The target is a DUF306 domain-containing protein from an unclassified Luteibacter.

Target sequence: MPPRLPGRSAGIEPWMVGYWKVSKNEDPLPPDTFGIEADGTYIMQGINCRMEVRGRAHVFDEEIFTRLILPGKGPIGFILKPDGQGNLTFTSTRTQRNAIYSKLPENPCPNGAIA

Starting nanobody, numbered sequentially along the chain: QVQLVESGGGLVQAGGSLRLSCAVSGRTSRPITVGWFRQAPGKEREFVATIDLPLDDTLYADSVKGRFTISRDTAKNMVFLQMNSLKIEDTALYYCAVLLRYSGVPSREPSEYDYWGQGTQVTVSS

Backbone model:
């Protein structure tokens, strides 16, 4: 059974909570949008709400570590780094390509994944 | 820098059990993934199990699910692989590995792991 952490469940700060949309994406793996909930739930969303995969997010050293299991591929994780201007960034260590995420006012897929 | 030392391998009869240990020195306070992989002669290194620290989320290859359990000692930076109901097909050199960075690729991939032990041999006899 995983240990329970005292205090803030996943270290998620209020500014991190919500939905984030890519404004620049040079890498095929990062999602078009994702959500972070205060309890550390991470929600990867596909373009036009075609996919939803749920996982975990937690904060360490002011970076957001995400983890989820991709169907057919297994566990995957990303590190999202604040840019100091209200955005989150991802950089692939494999390809050196970037994705930049800006915060959305609401969940772009409020009814979950659609076909 | 992280160093990994596996132990606990050996010769065991089919149906038996072994517990492998991975001592992780150079402990990092960052989240990490610890994995067990194995390689039989003439085969590619294959995924066995992972544990994601500090939340202890686990994942197993289908071939070992229900028989193998990955765990850790929270006080001593030790990760274990309990192997029960061993089969001749489980014979292999077993490695532990650590992934310090999340790179956007699945953690089942040996090429994504940053540090590796030297391996410990498990031989299952009939």

All structures and binding outcomes here come from computed predictions, with nothing measured.

## Mutant 1: S107L + R108G

Both positions are in CDR3, with no dependable contacts because the starting nanobody cannot be placed reliably. The modelled interface improves greatly, making this the baseline. L107 lies against target R67, P75 and I76 and forms a backbone hydrogen bond with P75, which G108 only grazes. Leucine plausibly suits this largely nonpolar patch, and losing arginine may ease repulsion, but the effects are not separated.

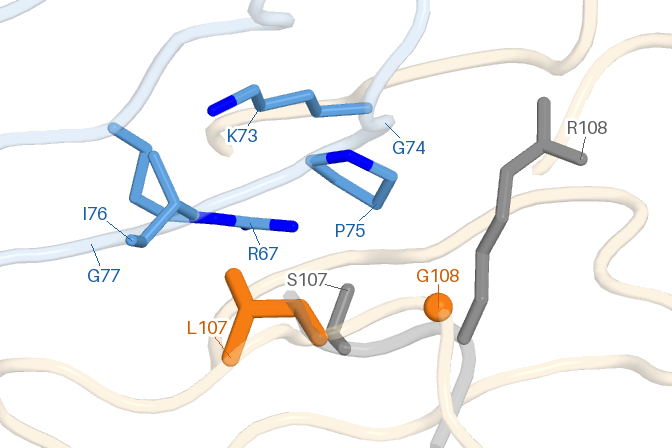
S107L + R108G near target R67, P75 and I76, with old side chains gray, new ones orange and target residues blue. Only one of the repeated predictions is pictured each time, with dashes for its possible hydrogen bonds; only those that persist from model to model count as bonds in the text.

## Mutant 2: D52G + L59I

In CDR2, D52 forms a salt bridge with target R67, while L59 contacts target R67, L68, I69 and P75. The calculation disfavors the pair. I59 keeps the same partners, but G52 hardly reaches R67. The missing salt bridge is a likely cost, even though binder D57 picks one up with that arginine.

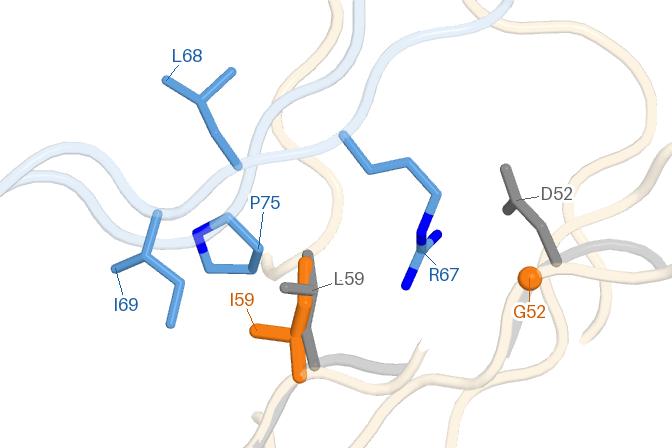
D52G + L59I beside target R67, L68, I69 and P75.

## Mutant 3: D52G + S103G

The mutation at D52, the partner of target R67, now comes with one in CDR3. There, S103 nestles against target I79 and F90 and hydrogen bonds to the I79 backbone and T93. This is a far poorer predicted binder, with no reliable placement. Stripping side chains from two loops at once probably removes too much anchoring.

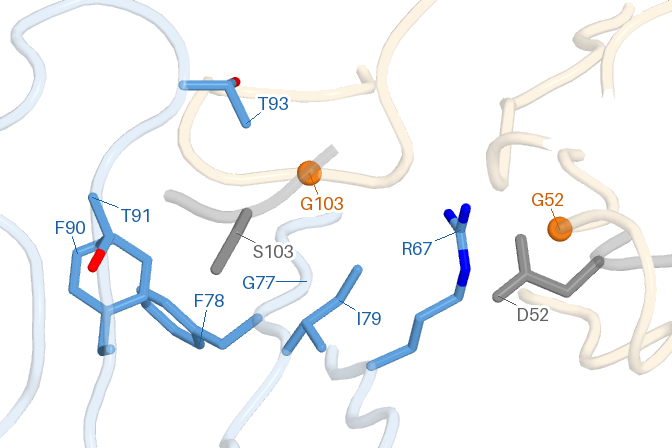
D52G + S103G with target R67, I79, F90 and T93.

## Mutant 4: T50S + R101Y

T50 in CDR2 hydrogen bonds to target R67, and R101 in CDR3 rests against target T93. The mutant is predicted to bind more weakly. S50 retains the hydrogen bond, while Y101 keeps T93, adds I79 and hydrogen bonds to K81. These contacts do not explain the decline.

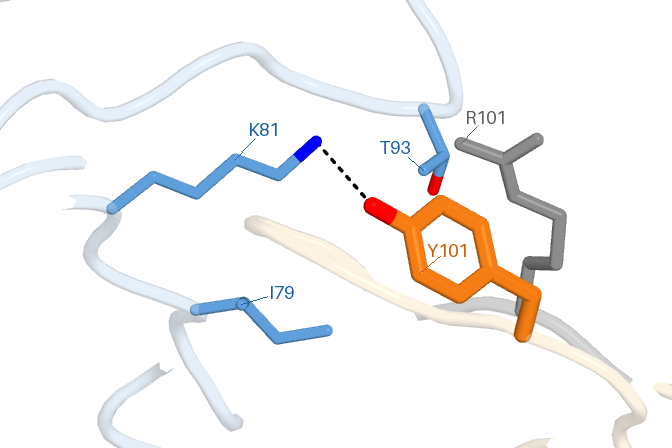
R101Y near target I79, K81 and T93.

## Mutant 5: L55N + D57N

L55 in CDR2 sits among target H58, F60 and F65. Nearby D57 touches target R56, H58 and R67, with a backbone hydrogen bond to R67. The modelled interface deteriorates sharply, and no dependable binding mode remains. A polar amide likely suits the aromatic patch poorly, and neutralizing D57 between two arginines may compound the problem.

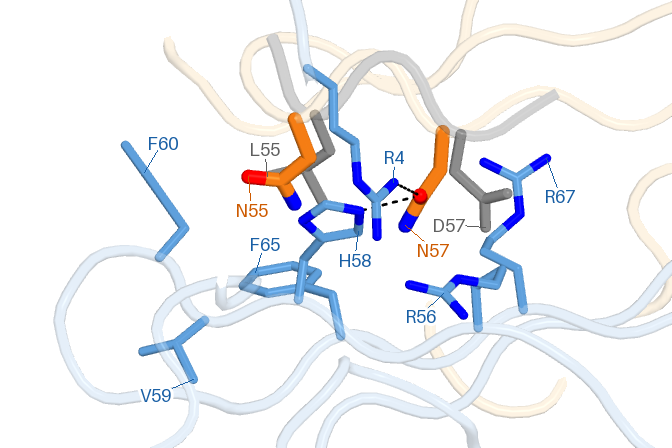
L55N + D57N with target R56, H58, F60, F65 and R67.

## Mutant 6: L55F

Here only the leucine facing target H58, F60 and F65 changes. The mutation is predicted to stabilize the complex and joins the baseline. F55 keeps all three partners, and its broad ring probably fits their aromatic surface better. Salt bridges also appear from binder R30 to target D61 and from binder D57 to target R67.

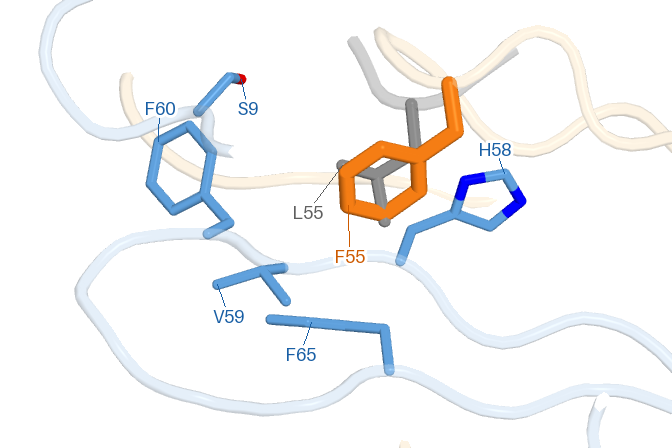
L55F among target H58, F60 and F65.

## Mutant 7: Y102F

Y102 in CDR3 lies against target R67 and G77. Removing its hydroxyl leaves predicted binding essentially unchanged, so the baseline keeps tyrosine. F102 holds on to G77 and trades R67 for F65, while binder R30 loses its salt bridge. The ring alone seems sufficient in this background.

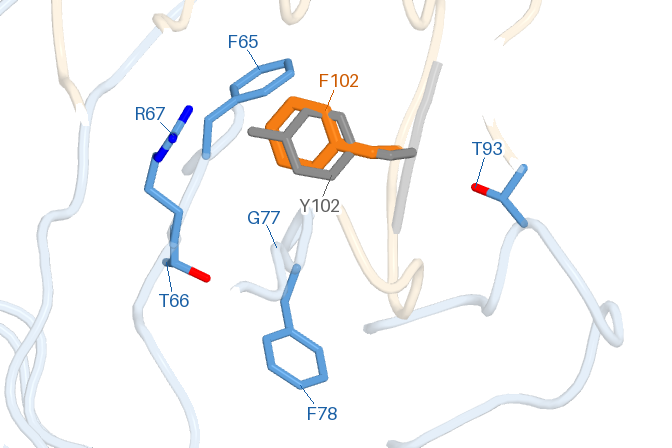
Y102F near target F65, R67 and G77.

## Mutant 8: D52R + S103R

D52 pairs with target R67, and S103 fits against target I79 and F90, hydrogen bonding to I79, T91 and T93. The double mutation is strongly disfavored by the calculation. R52 reaches the T66 backbone but puts positive charge beside R67. R103 loses the serine's hydrogen bonds and only skims F90, S92 and T93. Charge repulsion and excess bulk could both contribute.

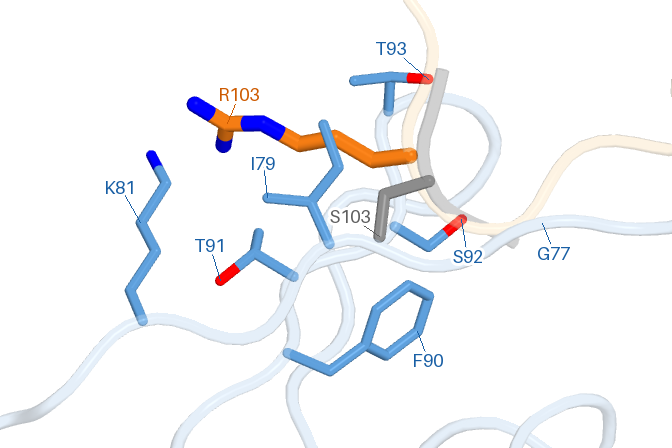
S103R near target I79, F90, T91 and T93.

## Mutant 9: Y102F + G108R

Y102 contacts target R67 and G77, while G108 just brushes target P75. Predicted binding is much weaker, and the nanobody shifts on the target. F102 spreads onto F65, F78 and I79, but R108 finds no stable partner. Since Y102F alone is neutral on this baseline, arginine is the likely cause, perhaps because the loop needs glycine's flexibility or small size.

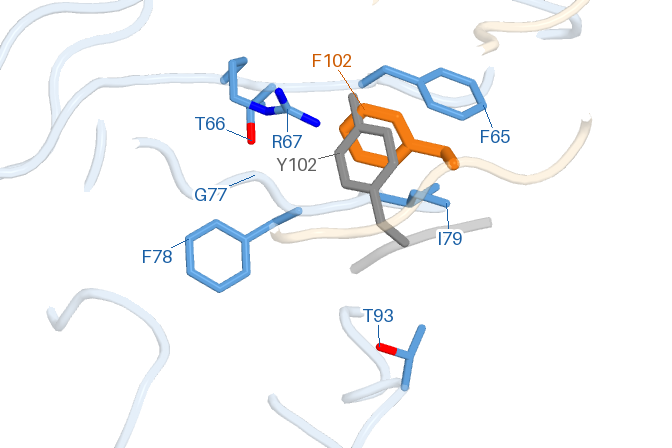
Y102F with target F65, R67, G77, F78 and I79.

## Mutant 10: S29D + D52E

S29 in CDR1 makes only slight contact with target F60, and D52 holds the salt bridge to target R67. This mutant is predicted to bind more tightly and becomes the baseline. D29 remains peripheral, and E52 preserves the bridge. Binder R101 gains a salt bridge with target E63, and binder Y102 reaches target F78. Glutamate's extra length may let the loops settle differently, though neither mutation can be credited alone.

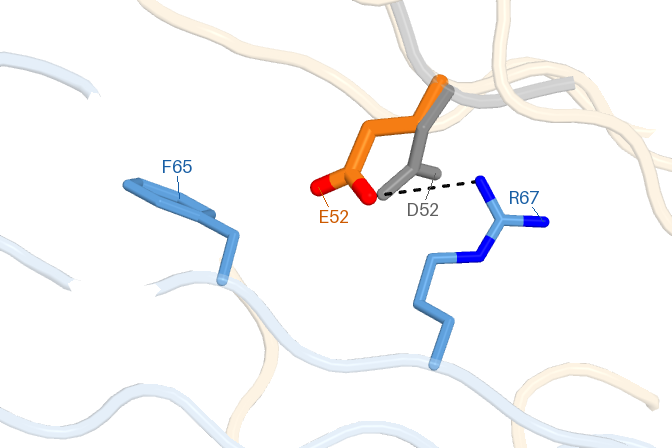
D52E beside target F65 and R67.

## Mutant 11: Y102F + G108R

This pair returns with Y102 now touching target R67, G77 and F78, and G108 still at the edge of target P75. It is predicted to destabilize the complex severely. The nanobody docks differently, with F102 adding F65 and I79 and R108 lacking a lasting contact. Again, arginine seems hard to accommodate here.

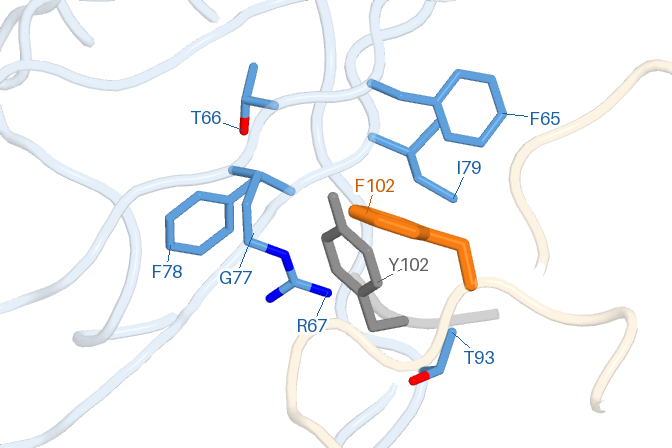
Y102F amid target F65, R67, G77, F78 and I79.

## Mutant 12: Y102F

Y102, against target R67, G77 and F78, now loses its hydroxyl with no accompanying mutation. The result is a poorer predicted binder. F102 retains only G77, so the hydroxyl may help position the ring in this baseline. A substitution that is neutral in one background can carry a cost in another.

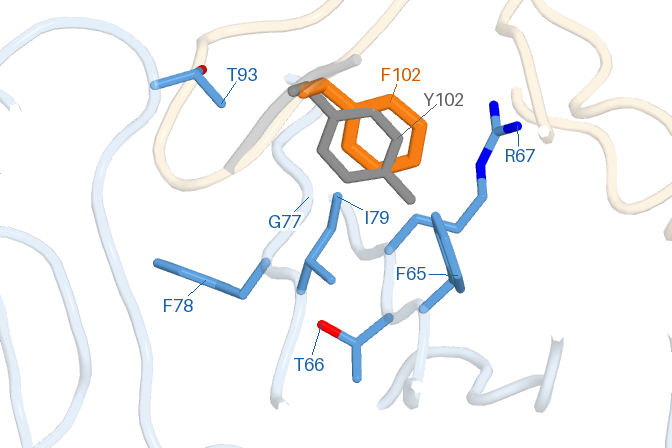
Y102F beside target R67, G77 and F78.

## Mutant 13: S103F

S103 tucks against target I79 and F90 and hydrogen bonds with I79 and T93. With phenylalanine, the modelled interface deteriorates badly. F103 loses those bonds and makes only glancing contact with G77, T91 and T93. Together with the glycine and arginine variants, this isolated change suggests that the site needs a small side chain able to hydrogen bond.

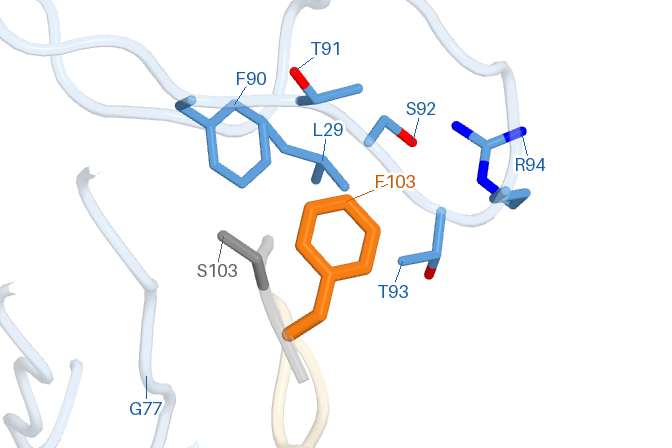
S103F near target G77, F90, T91 and T93.

## Mutant 14: V105A + L107I

In CDR3, V105 leans on target R94, while L107 covers target R67, P75 and I76. The calculation disfavors this combination. A105 loses R94 and scarcely meets I76 and G77. I107 keeps I76 and the backbone bond to P75 but loses R67. Smaller size at one position and different branching at the other probably loosen the fit.

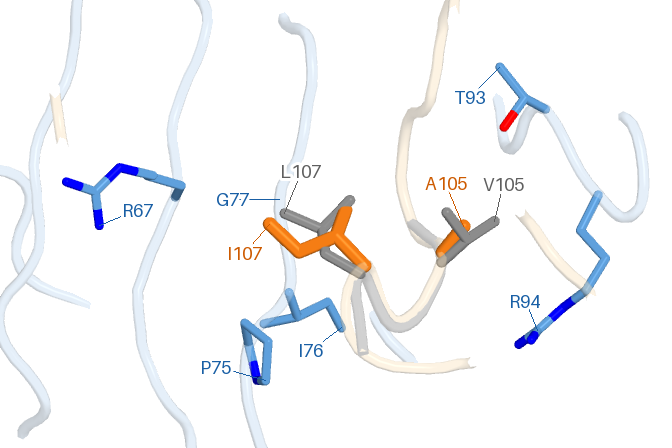
V105A + L107I with target R67, P75, I76 and R94.

## Mutant 15: E52D + P106L

E52 bridges to target R67, and P106 in CDR3 lightly touches target P75 and R94. Predicted binding stays about level, and the baseline stands. D52 keeps the salt bridge and L106 gains I76, while binder Y102 loses target R67 and F78. The gains and losses may cancel.

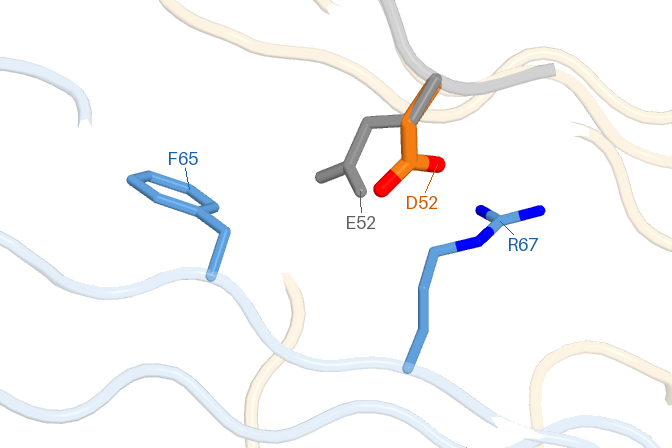
E52D beside target F65 and R67.

## Mutant 16: D29P + Y102F

D29 sits at the fringe of target F60, and Y102 contacts target R67, G77 and F78. The mutant is predicted to bind far more weakly. P29 has no persistent contact, and F102 keeps only G77. The drop exceeds that of Y102F alone, suggesting an added cost from proline, perhaps through constraining CDR1.

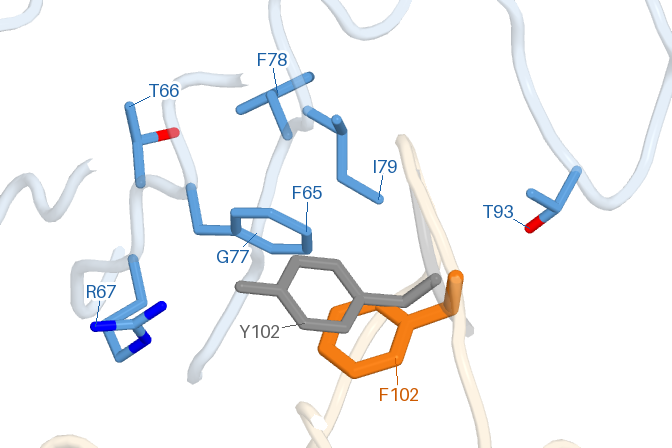
Y102F near target R67, G77 and F78.

## What the predictions favor

The best design is mutant 10, carrying S29D + D52E + L55F + S107L + R108G. It is a far better predicted binder than the start, with a confidently modelled interface.

Final sequence: QVQLVESGGGLVQAGGSLRLSCAVSGRTDRPITVGWFRQAPGKEREFVATIELPFDDTLYADSVKGRFTISRDTAKNMVFLQMNSLKIEDTALYYCAVLLRYSGVPLGEPSEYDYWGQGTQVTVSS

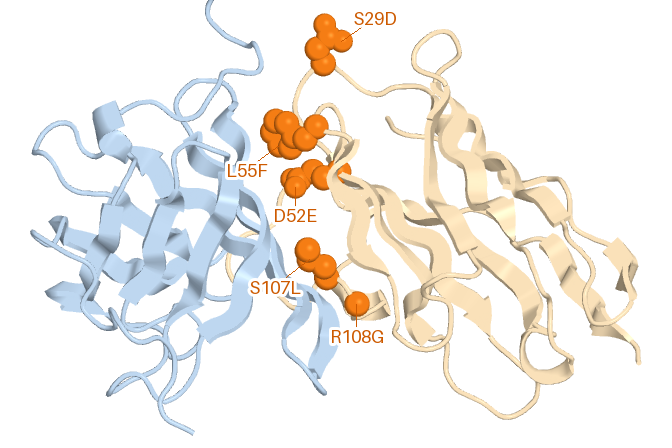
The final complex, with the target pale blue, the binder pale orange and side chains that differ from the start as orange spheres.

The modelled interface centers on target R67, which meets acidic side chains at binder positions 52 and 57 and a hydrogen bond from binder T50. Either acid appears workable at 52. The aromatic patch of target H58, F60 and F65 favors phenylalanine over leucine at binder position 55.

In CDR3, the predictions favor tyrosine at 102 against target G77 and F78, and serine at 103 for hydrogen bonding beside target I79 and T93. They also favor keeping V105 against target R94, and L107 followed by G108 along target P75 and I76.

Avoid bulk at binder position 103 and arginine at 108. Glycine or arginine at 52, asparagines at 55 and 57, and proline at 29 also look unfavorable, although each is seen only alongside another mutation.